Biochemist: The target is a bacterial CBS domain-containing protein: MKKMTAQDIMNKNIIVVPQNWTITELARFFLEKAITGAPVADREGKLVGVVSLMDIARYESYSARKAKPEKTHHYYLHGWEDAMDSDDMRAFHVEDYPDTTVEQIMTPMIFKVPAEMAIPDVARMMVMGRIHRVLVVDEDKPVGIITTMDLLKLLY

The starting minibinder is: DDLFDNVDFDNPEDLIRTITILLAYVIAKALDNENGDDDEEVKELMRRLLKIVKRAFKKVSGKKISPKRKKRVKKFLSEVIKVLEKRLDD

This is the structural model for those sequences.
Amino acid sequence: MKKMTAQDIMNKNIIVVPQNWTITELARFFLEKAITGAPVADREGKLVGVVSLMDIARYESYSARKAKPEKTHHYYLHGWEDAMDSDDMRAFHVEDYPDTTVEQIMTPMIFKVPAEMAIPDVARMMVMGRIHRVLVVDEDKPVGIITTMDLLKLLY
Amino acid sequence: DDLFDNVDFDNPEDLIRTITILLAYVIAKALDNENGDDDEEVKELMRRLLKIVKRAFKKVSGKKISPKRKKRVKKFLSEVIKVLEKRLDD
């Protein structure tokens, strides 16, 4: 029986954003890449958090800022549905906030697994954390992502 | 384990999150079944999940969520149904 690990099934095509970007730069990047969230890294490439369109919207809207946030960050809950569609793109607007950075709005809590972790342990960690997406790291640097859809493919 | 009991079909966001967790659980059990000793146990978990997912697919047709999210959720649930039915037919 083969023992598969996180690195064997992970999506290596991850998009990471710097913590020092402005939220205006972040929003334009999300639109350009047609994505709704990303892990955040410091200048050394170390994973320091996650950020999403919801974080931008919450910062820009007084009423959204007052709404009760979810216990688990949106990035970890949308592993099977993470691309911005044309309706999202048309509805999304960003005001110019030149001094506010990704670091100031991001969530520093990180759900991560090492690249060598066995897949049943990855699945159990996702169950225990009630998350649908985990980051895969090698020496604290993000190298991939695993979603519940990636796990489902193991049953094909 | 009673993860399959007390699924809340009235809150769409909680329902989808629960199904995703149950799916990860069933997959973990299937992957731990290295010798096939628990094949019937794993198939029973798949049957229970399939029943929940089919019921959820019908419930999502309600008007609690936006049309674009509803489409994405239905696509996810349909894929789960397809995979589970194939595994149970074998």

Structural biologist: All structures and binding outcomes here come from computation, not experiment.

Biochemist: The first round makes Arg17Asp, Arg72Gln, Glu79Tyr and Arg87Leu in the binder. On the target, Arg17 pairs with Glu70 and Arg72 with Glu81, while Glu79 hydrogen-bonds to Tyr156 and Arg87 to Leu155's backbone. What happens?

Structural biologist: The calculation disfavors it. Tyr79 packs against target Met149 and Leu152, but those salt bridges and hydrogen bonds disappear, probably outweighing the added packing.

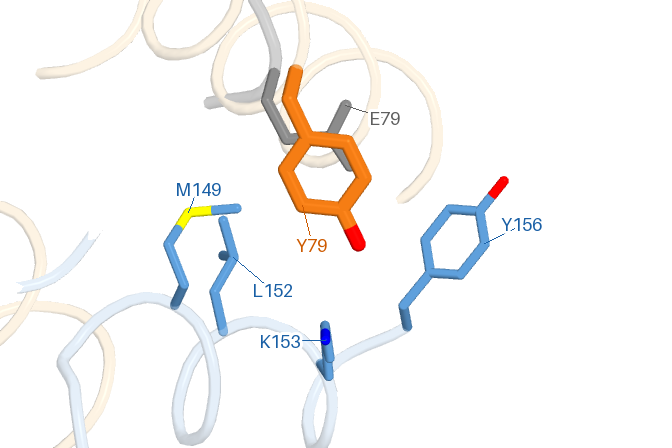
Glu79Tyr near target Met149, Leu152 and Tyr156, with the old side chain gray, the new orange and target residues blue. Each close-up shows one of several predicted models, with close polar atoms joined by dashes; a bond that most other predictions lack is treated as absent in the text.

Biochemist: Next come Arg17Lys, Glu34Gln, Lys68Thr and Val83Leu. Glu34 and Lys68 only graze the target; Val83, in helix 3, sits against its Leu152, Leu155 and Tyr156.

Structural biologist: This is strongly disfavored, with no reliable binding arrangement predicted. Leucine may crowd that spot, though its effect isn't isolated.

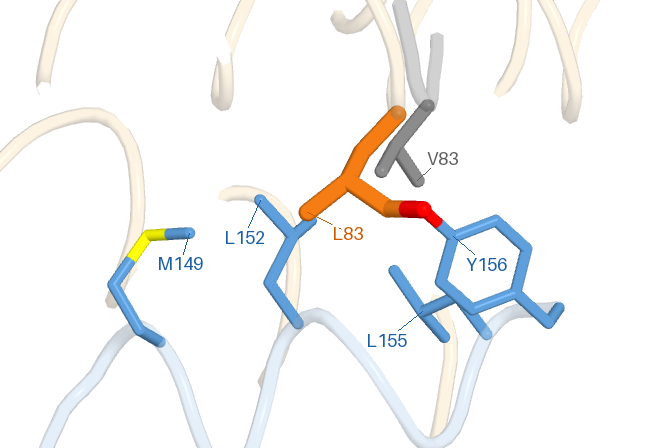
Val83Leu beside target Leu152, Leu155 and Tyr156.

Biochemist: What about Arg17Met, Ile27Val, Ala30Phe and Glu34Asp? In helix 1, Ile27 contacts target Leu151, Leu152 and Leu155, and Ala30 brushes Leu155.

Structural biologist: The calculation is indifferent, so the working design stays. Met17 forms no salt bridge and Val27 loses target Leu152, while Phe30 settles against Leu155. Gains and losses may cancel.

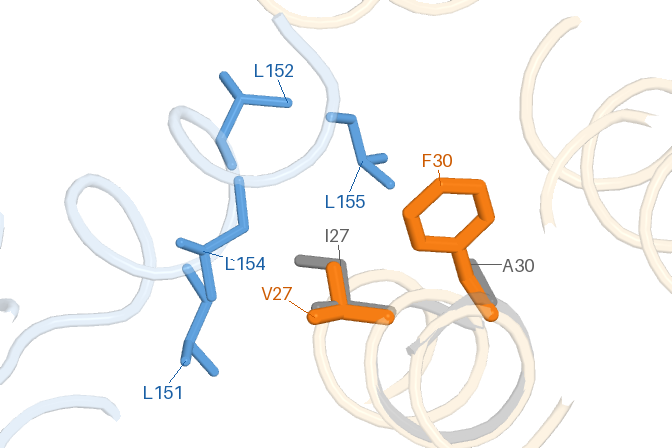
Ile27Val and Ala30Phe near target Leu151, Leu152 and Leu155.

Biochemist: And Ala28Asp, Phe76Trp, Val83Ser and Arg87Lys? Ala28 lies near target Pro120 and Ala123; Phe76 rests on target Trp80 and Met149.

Structural biologist: They are heavily disfavored, and placement on the target becomes uncertain. Aspartate and serine bring polar groups to largely nonpolar surfaces, a plausible cost.

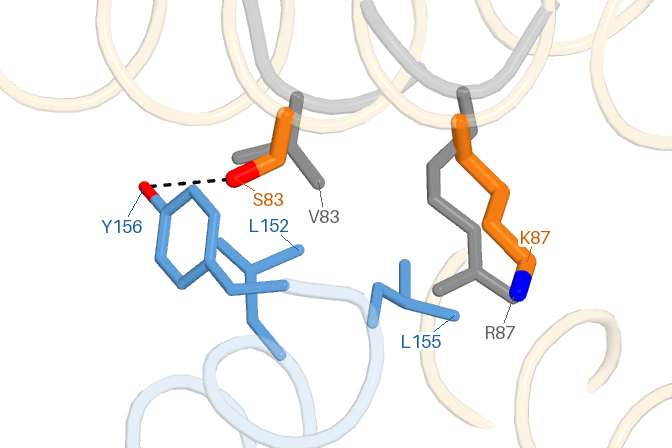
Val83Ser and Arg87Lys beside target Leu152, Leu155 and Tyr156.

Biochemist: Now Ala28Val, Arg69Lys, Arg72Gln and Glu79Trp. Both arginines form salt bridges with target Glu81.

Structural biologist: The calculation strongly disfavors these and finds no dependable pose. Changing both arginines could weaken the hold on that acidic loop, or valine could crowd position 28.

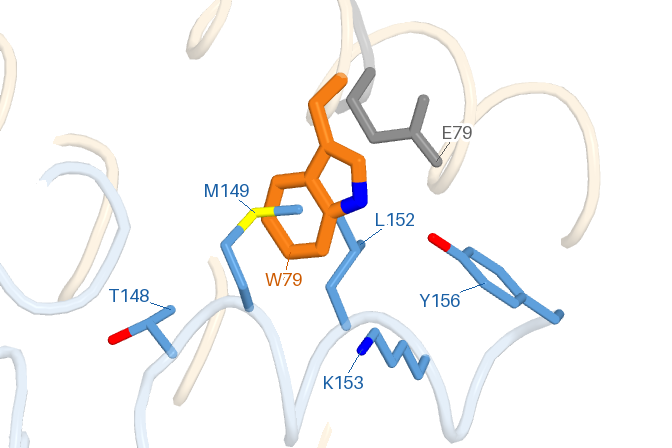
Glu79Trp overlaid on the working design's pose, near target Met149, Leu152 and Tyr156.

Biochemist: How do Arg17Leu, Ile27Arg, Arg69His and Glu79Lys fare? Ile27 is the residue nestled among the target's leucines.

Structural biologist: They are sharply disfavored, with no trustworthy complex. Burying arginine's charge among leucines is a likely penalty, though other positions change too.

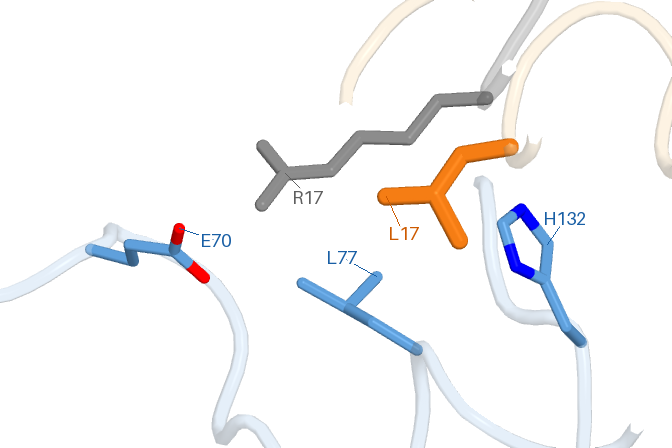
Arg17Leu overlaid on the working design's pose, near target Glu70, Leu77 and His132.

Biochemist: Then Leu23Arg, Leu31Glu, Phe76Met and Glu79Asp. Leu23 contacts target Thr148 and Leu152, and Leu31 meets target Ile119 and Pro120.

Structural biologist: Again the calculation strongly disfavors the set, leaving the pose unresolved. Charges replace helix 1 leucines at hydrophobic sites, where shedding water is probably expensive.

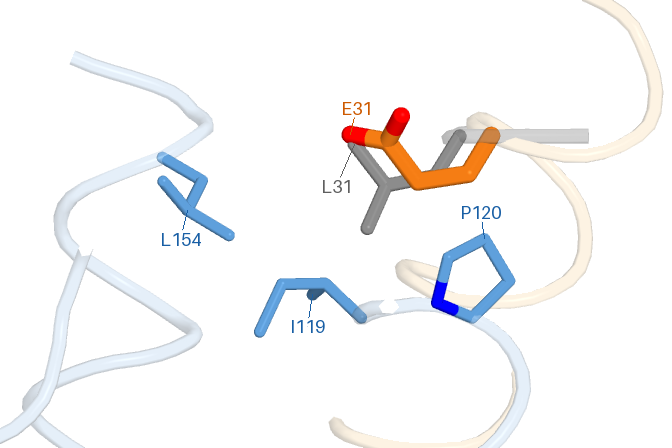
Leu31Glu overlaid on the working design's pose, near target Ile119, Pro120 and Leu154.

Biochemist: What of Leu23His, Ala24Gly, Ala30Glu and Arg72Leu? Ala24 lightly touches target Ala123, Val127 and Leu151, and Arg72 pairs with Glu81.

Structural biologist: That is disfavored by a wide margin, with no convincing placement. Glycine may loosen helix 1, histidine may fit poorly, and leucine cannot form a salt bridge.

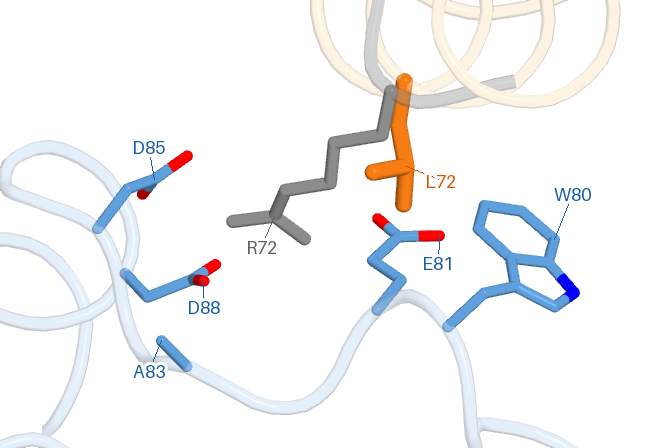
Arg72Leu overlaid on the working design's pose, near target Trp80, Glu81 and Asp85.

Biochemist: Another round combines Arg17Lys, Lys68Met, Glu79Trp and Arg87Gln. Lys68 skims target Asp85; Glu79 touches Met149 and bonds to Tyr156.

Structural biologist: The calculation disfavors it. Lys17 keeps the bridge to target Glu70, Gln87 keeps the backbone bond, and Trp79 spreads over Met149, Leu152 and Tyr156, though without the hydrogen bond. These contacts don't readily explain the decline.

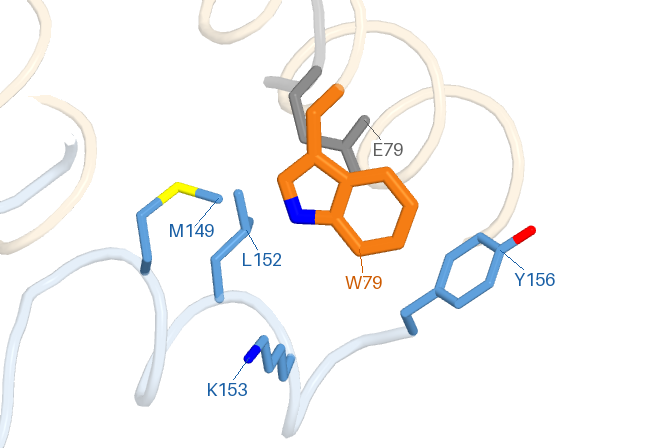
Glu79Trp beside target Met149, Leu152 and Tyr156.

Biochemist: Consider Ile16Leu, Lys68Arg, Glu79Ile and Arg87Asn. Ile16 leans on target Trp80, Glu79 on Met149, and Arg87 on Leu155.

Structural biologist: This is favored by the calculation and becomes the working design, with all four substitutions carried forward. Leu16 retains target Trp80, Arg68 grazes Ser86, and Asn87 preserves the bond to Leu155's backbone. Ile79 offers Met149 a compact nonpolar partner, which may suit it better than a carboxylate, but credit cannot be assigned individually.

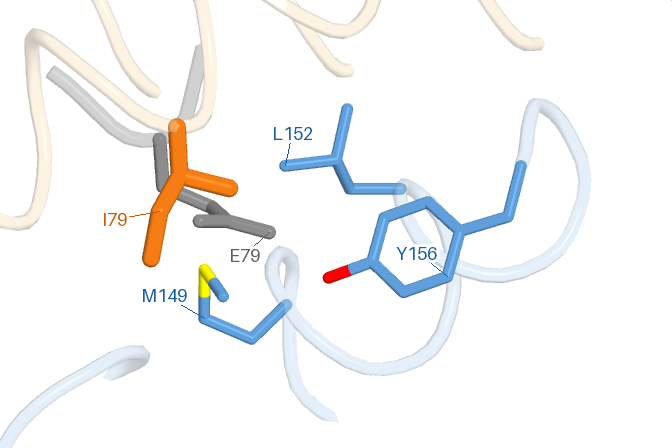
Glu79Ile beside target Met149, Leu152 and Tyr156.

Biochemist: From there, Leu16Ala, Ile21Thr, Asp32Glu and Arg68Ser? Ile21 contacts target Val127 and Arg130, and Asp32 pairs with target Arg124.

Structural biologist: The calculation neither favors nor disfavors them, so none is kept. Thr21 hydrogen-bonds to target His132 and Ser68 to Asp85, while Ala16 and Glu32 keep their partners. The new bonds perhaps only offset lost nonpolar bulk.

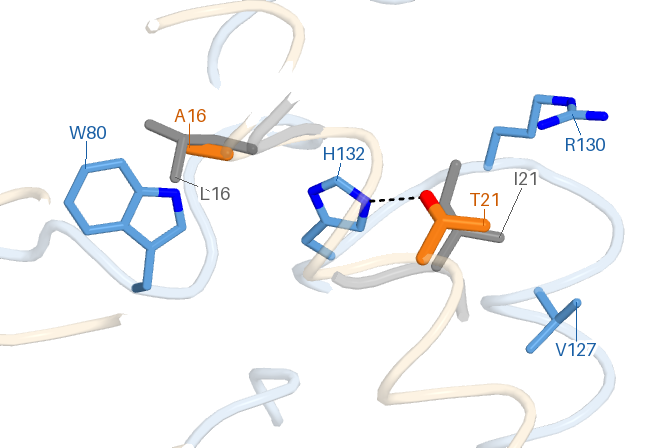
Ile21Thr and Leu16Ala near target Trp80, Val127, Arg130 and His132.

Biochemist: Take Leu23Arg, Ala24Leu, Arg69Ala and Asn87Gln. Leu23 and Ala24 face target Thr148, Arg69 pairs with Glu81, and Asn87 bonds to Leu155.

Structural biologist: These are strongly disfavored. The binder shifts: Leu24 packs against target Ala123, Val127 and Leu151, Arg23 loses Thr148, and Ala69 and Gln87 make no lasting contact. Extra bulk on helix 1 may push the partners out of register.

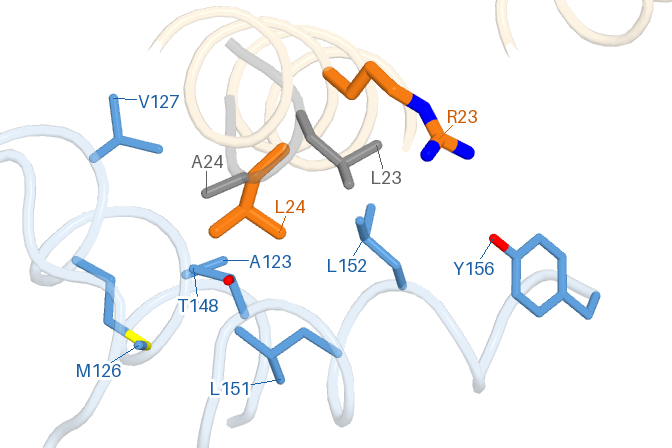
Ala24Leu and Leu23Arg near target Ala123, Val127, Thr148 and Leu152.

Biochemist: How about Leu16Tyr, Thr20Gly, Phe76His and Val80Ala? Thr20 sits on target His132 and Thr148, and the binder's Val80 brushes Leu152.

Structural biologist: The calculation disfavors them. Tyr16 and His76 still meet target Trp80, but Gly20 makes only glancing contact, and nearby helix 1 packing thins. Losing threonine's side chain may leave a gap.

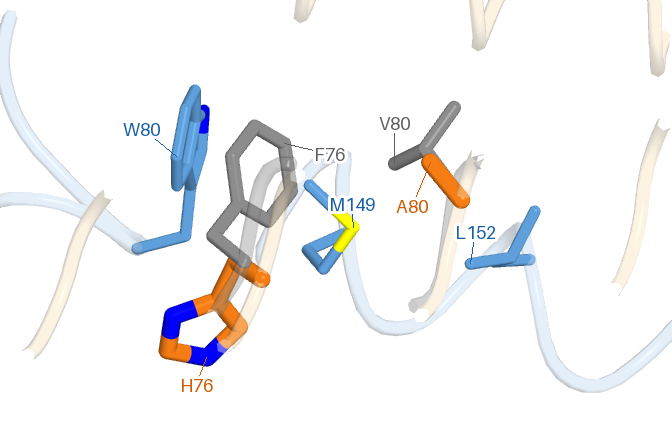
Phe76His and Val80Ala near target Trp80, Met149 and Leu152, with the old binder overlaid on the new pose.

Biochemist: And Leu3Glu, Leu23Phe, Lys86Val and Asn87Pro? Leu3 has no stable target contact and Lys86 grazes target Tyr156, while Leu23 packs on Leu152 and Asn87 bonds to Leu155.

Structural biologist: They are heavily disfavored, without a credible pose. Phenylalanine may be too large there, and proline cannot donate the hydrogen bond and may distort helix 3.

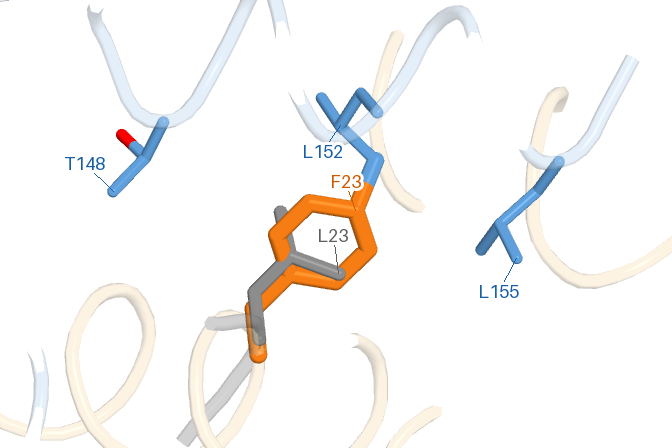
Leu23Phe beside target Thr148, Leu152 and Leu155.

Biochemist: What about Ile21Thr, Ala24Asn, Arg68Ser and Arg72Lys? Ile21 packs on target Val127 and Arg130, Ala24 and Arg68 barely reach the target, and Arg72 now bridges its Glu81 and Asp85.

Structural biologist: The calculation favors this set, and it all enters the working design. Asn24 hydrogen-bonds to target Thr148 and Ile131's backbone, and Thr21 to His132. Ser68 bonds to target Asp85, while Lys72 pairs with Asp85 and bonds to Ala83's backbone. Satisfying these polar groups probably helps. Thr21 and Ser68 appeared in a neutral round, which points toward Asn24 or Lys72, but the accompanying substitutions differed.

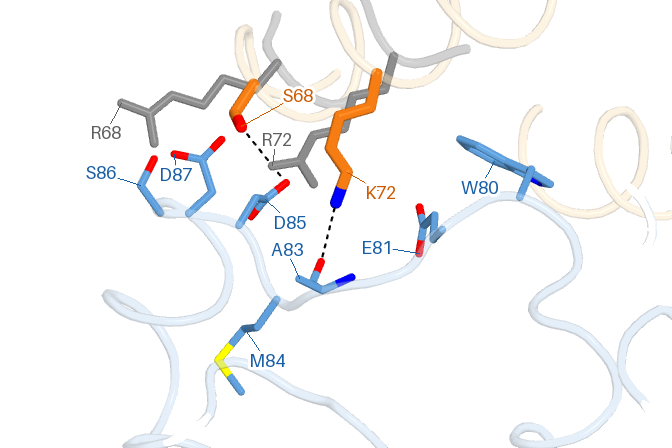
Arg72Lys and Arg68Ser near target Glu81, Ala83 and Asp85.

Biochemist: Which design is best overall?

Structural biologist: That last one, strongly favored over the start and with a confidently predicted interface: DDLFDNVDFDNPEDLLRTITTLLNYVIAKALDNENGDDDEEVKELMRRLLKIVKRAFKKVSGKKISPSRKKKVKKFLSIVIKVLEKNLDD

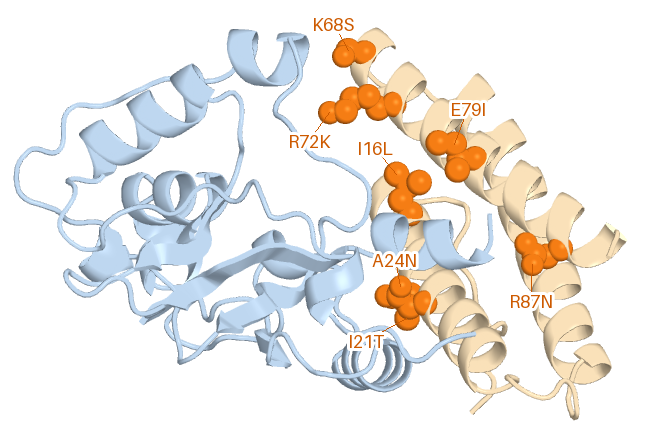
The final complex, with the target pale blue, the binder pale orange and side chains differing from the start as orange spheres.

Biochemist: So what does this target want?

Structural biologist: The predictions favor a nonpolar core from helices 1 and 3. Binder Leu23, Ile27, Leu31 and Val83 cover the target's Pro120 and its leucines from 151 to 155. Binder Leu16, Val73 and Phe76 meet target Trp80, with Phe76 and Ile79 on Met149.

They also favor short polar side chains where partners await: binder Thr20 and Thr21 by target His132, Asn24 by Ile131 and Thr148, and Asn87 by Leu155's backbone. Binder Arg69, Lys72 and Ser68 complement the target's acidic Glu81 and Asp85, and binder Asp32 answers target Arg124.

The predictions argue against charges at binder positions 23, 27 and 31, aromatics at 79, glycine in helix 1's contact face, and replacing Leu23 or Val83. Since substitutions always came in groups, each warning remains an inference.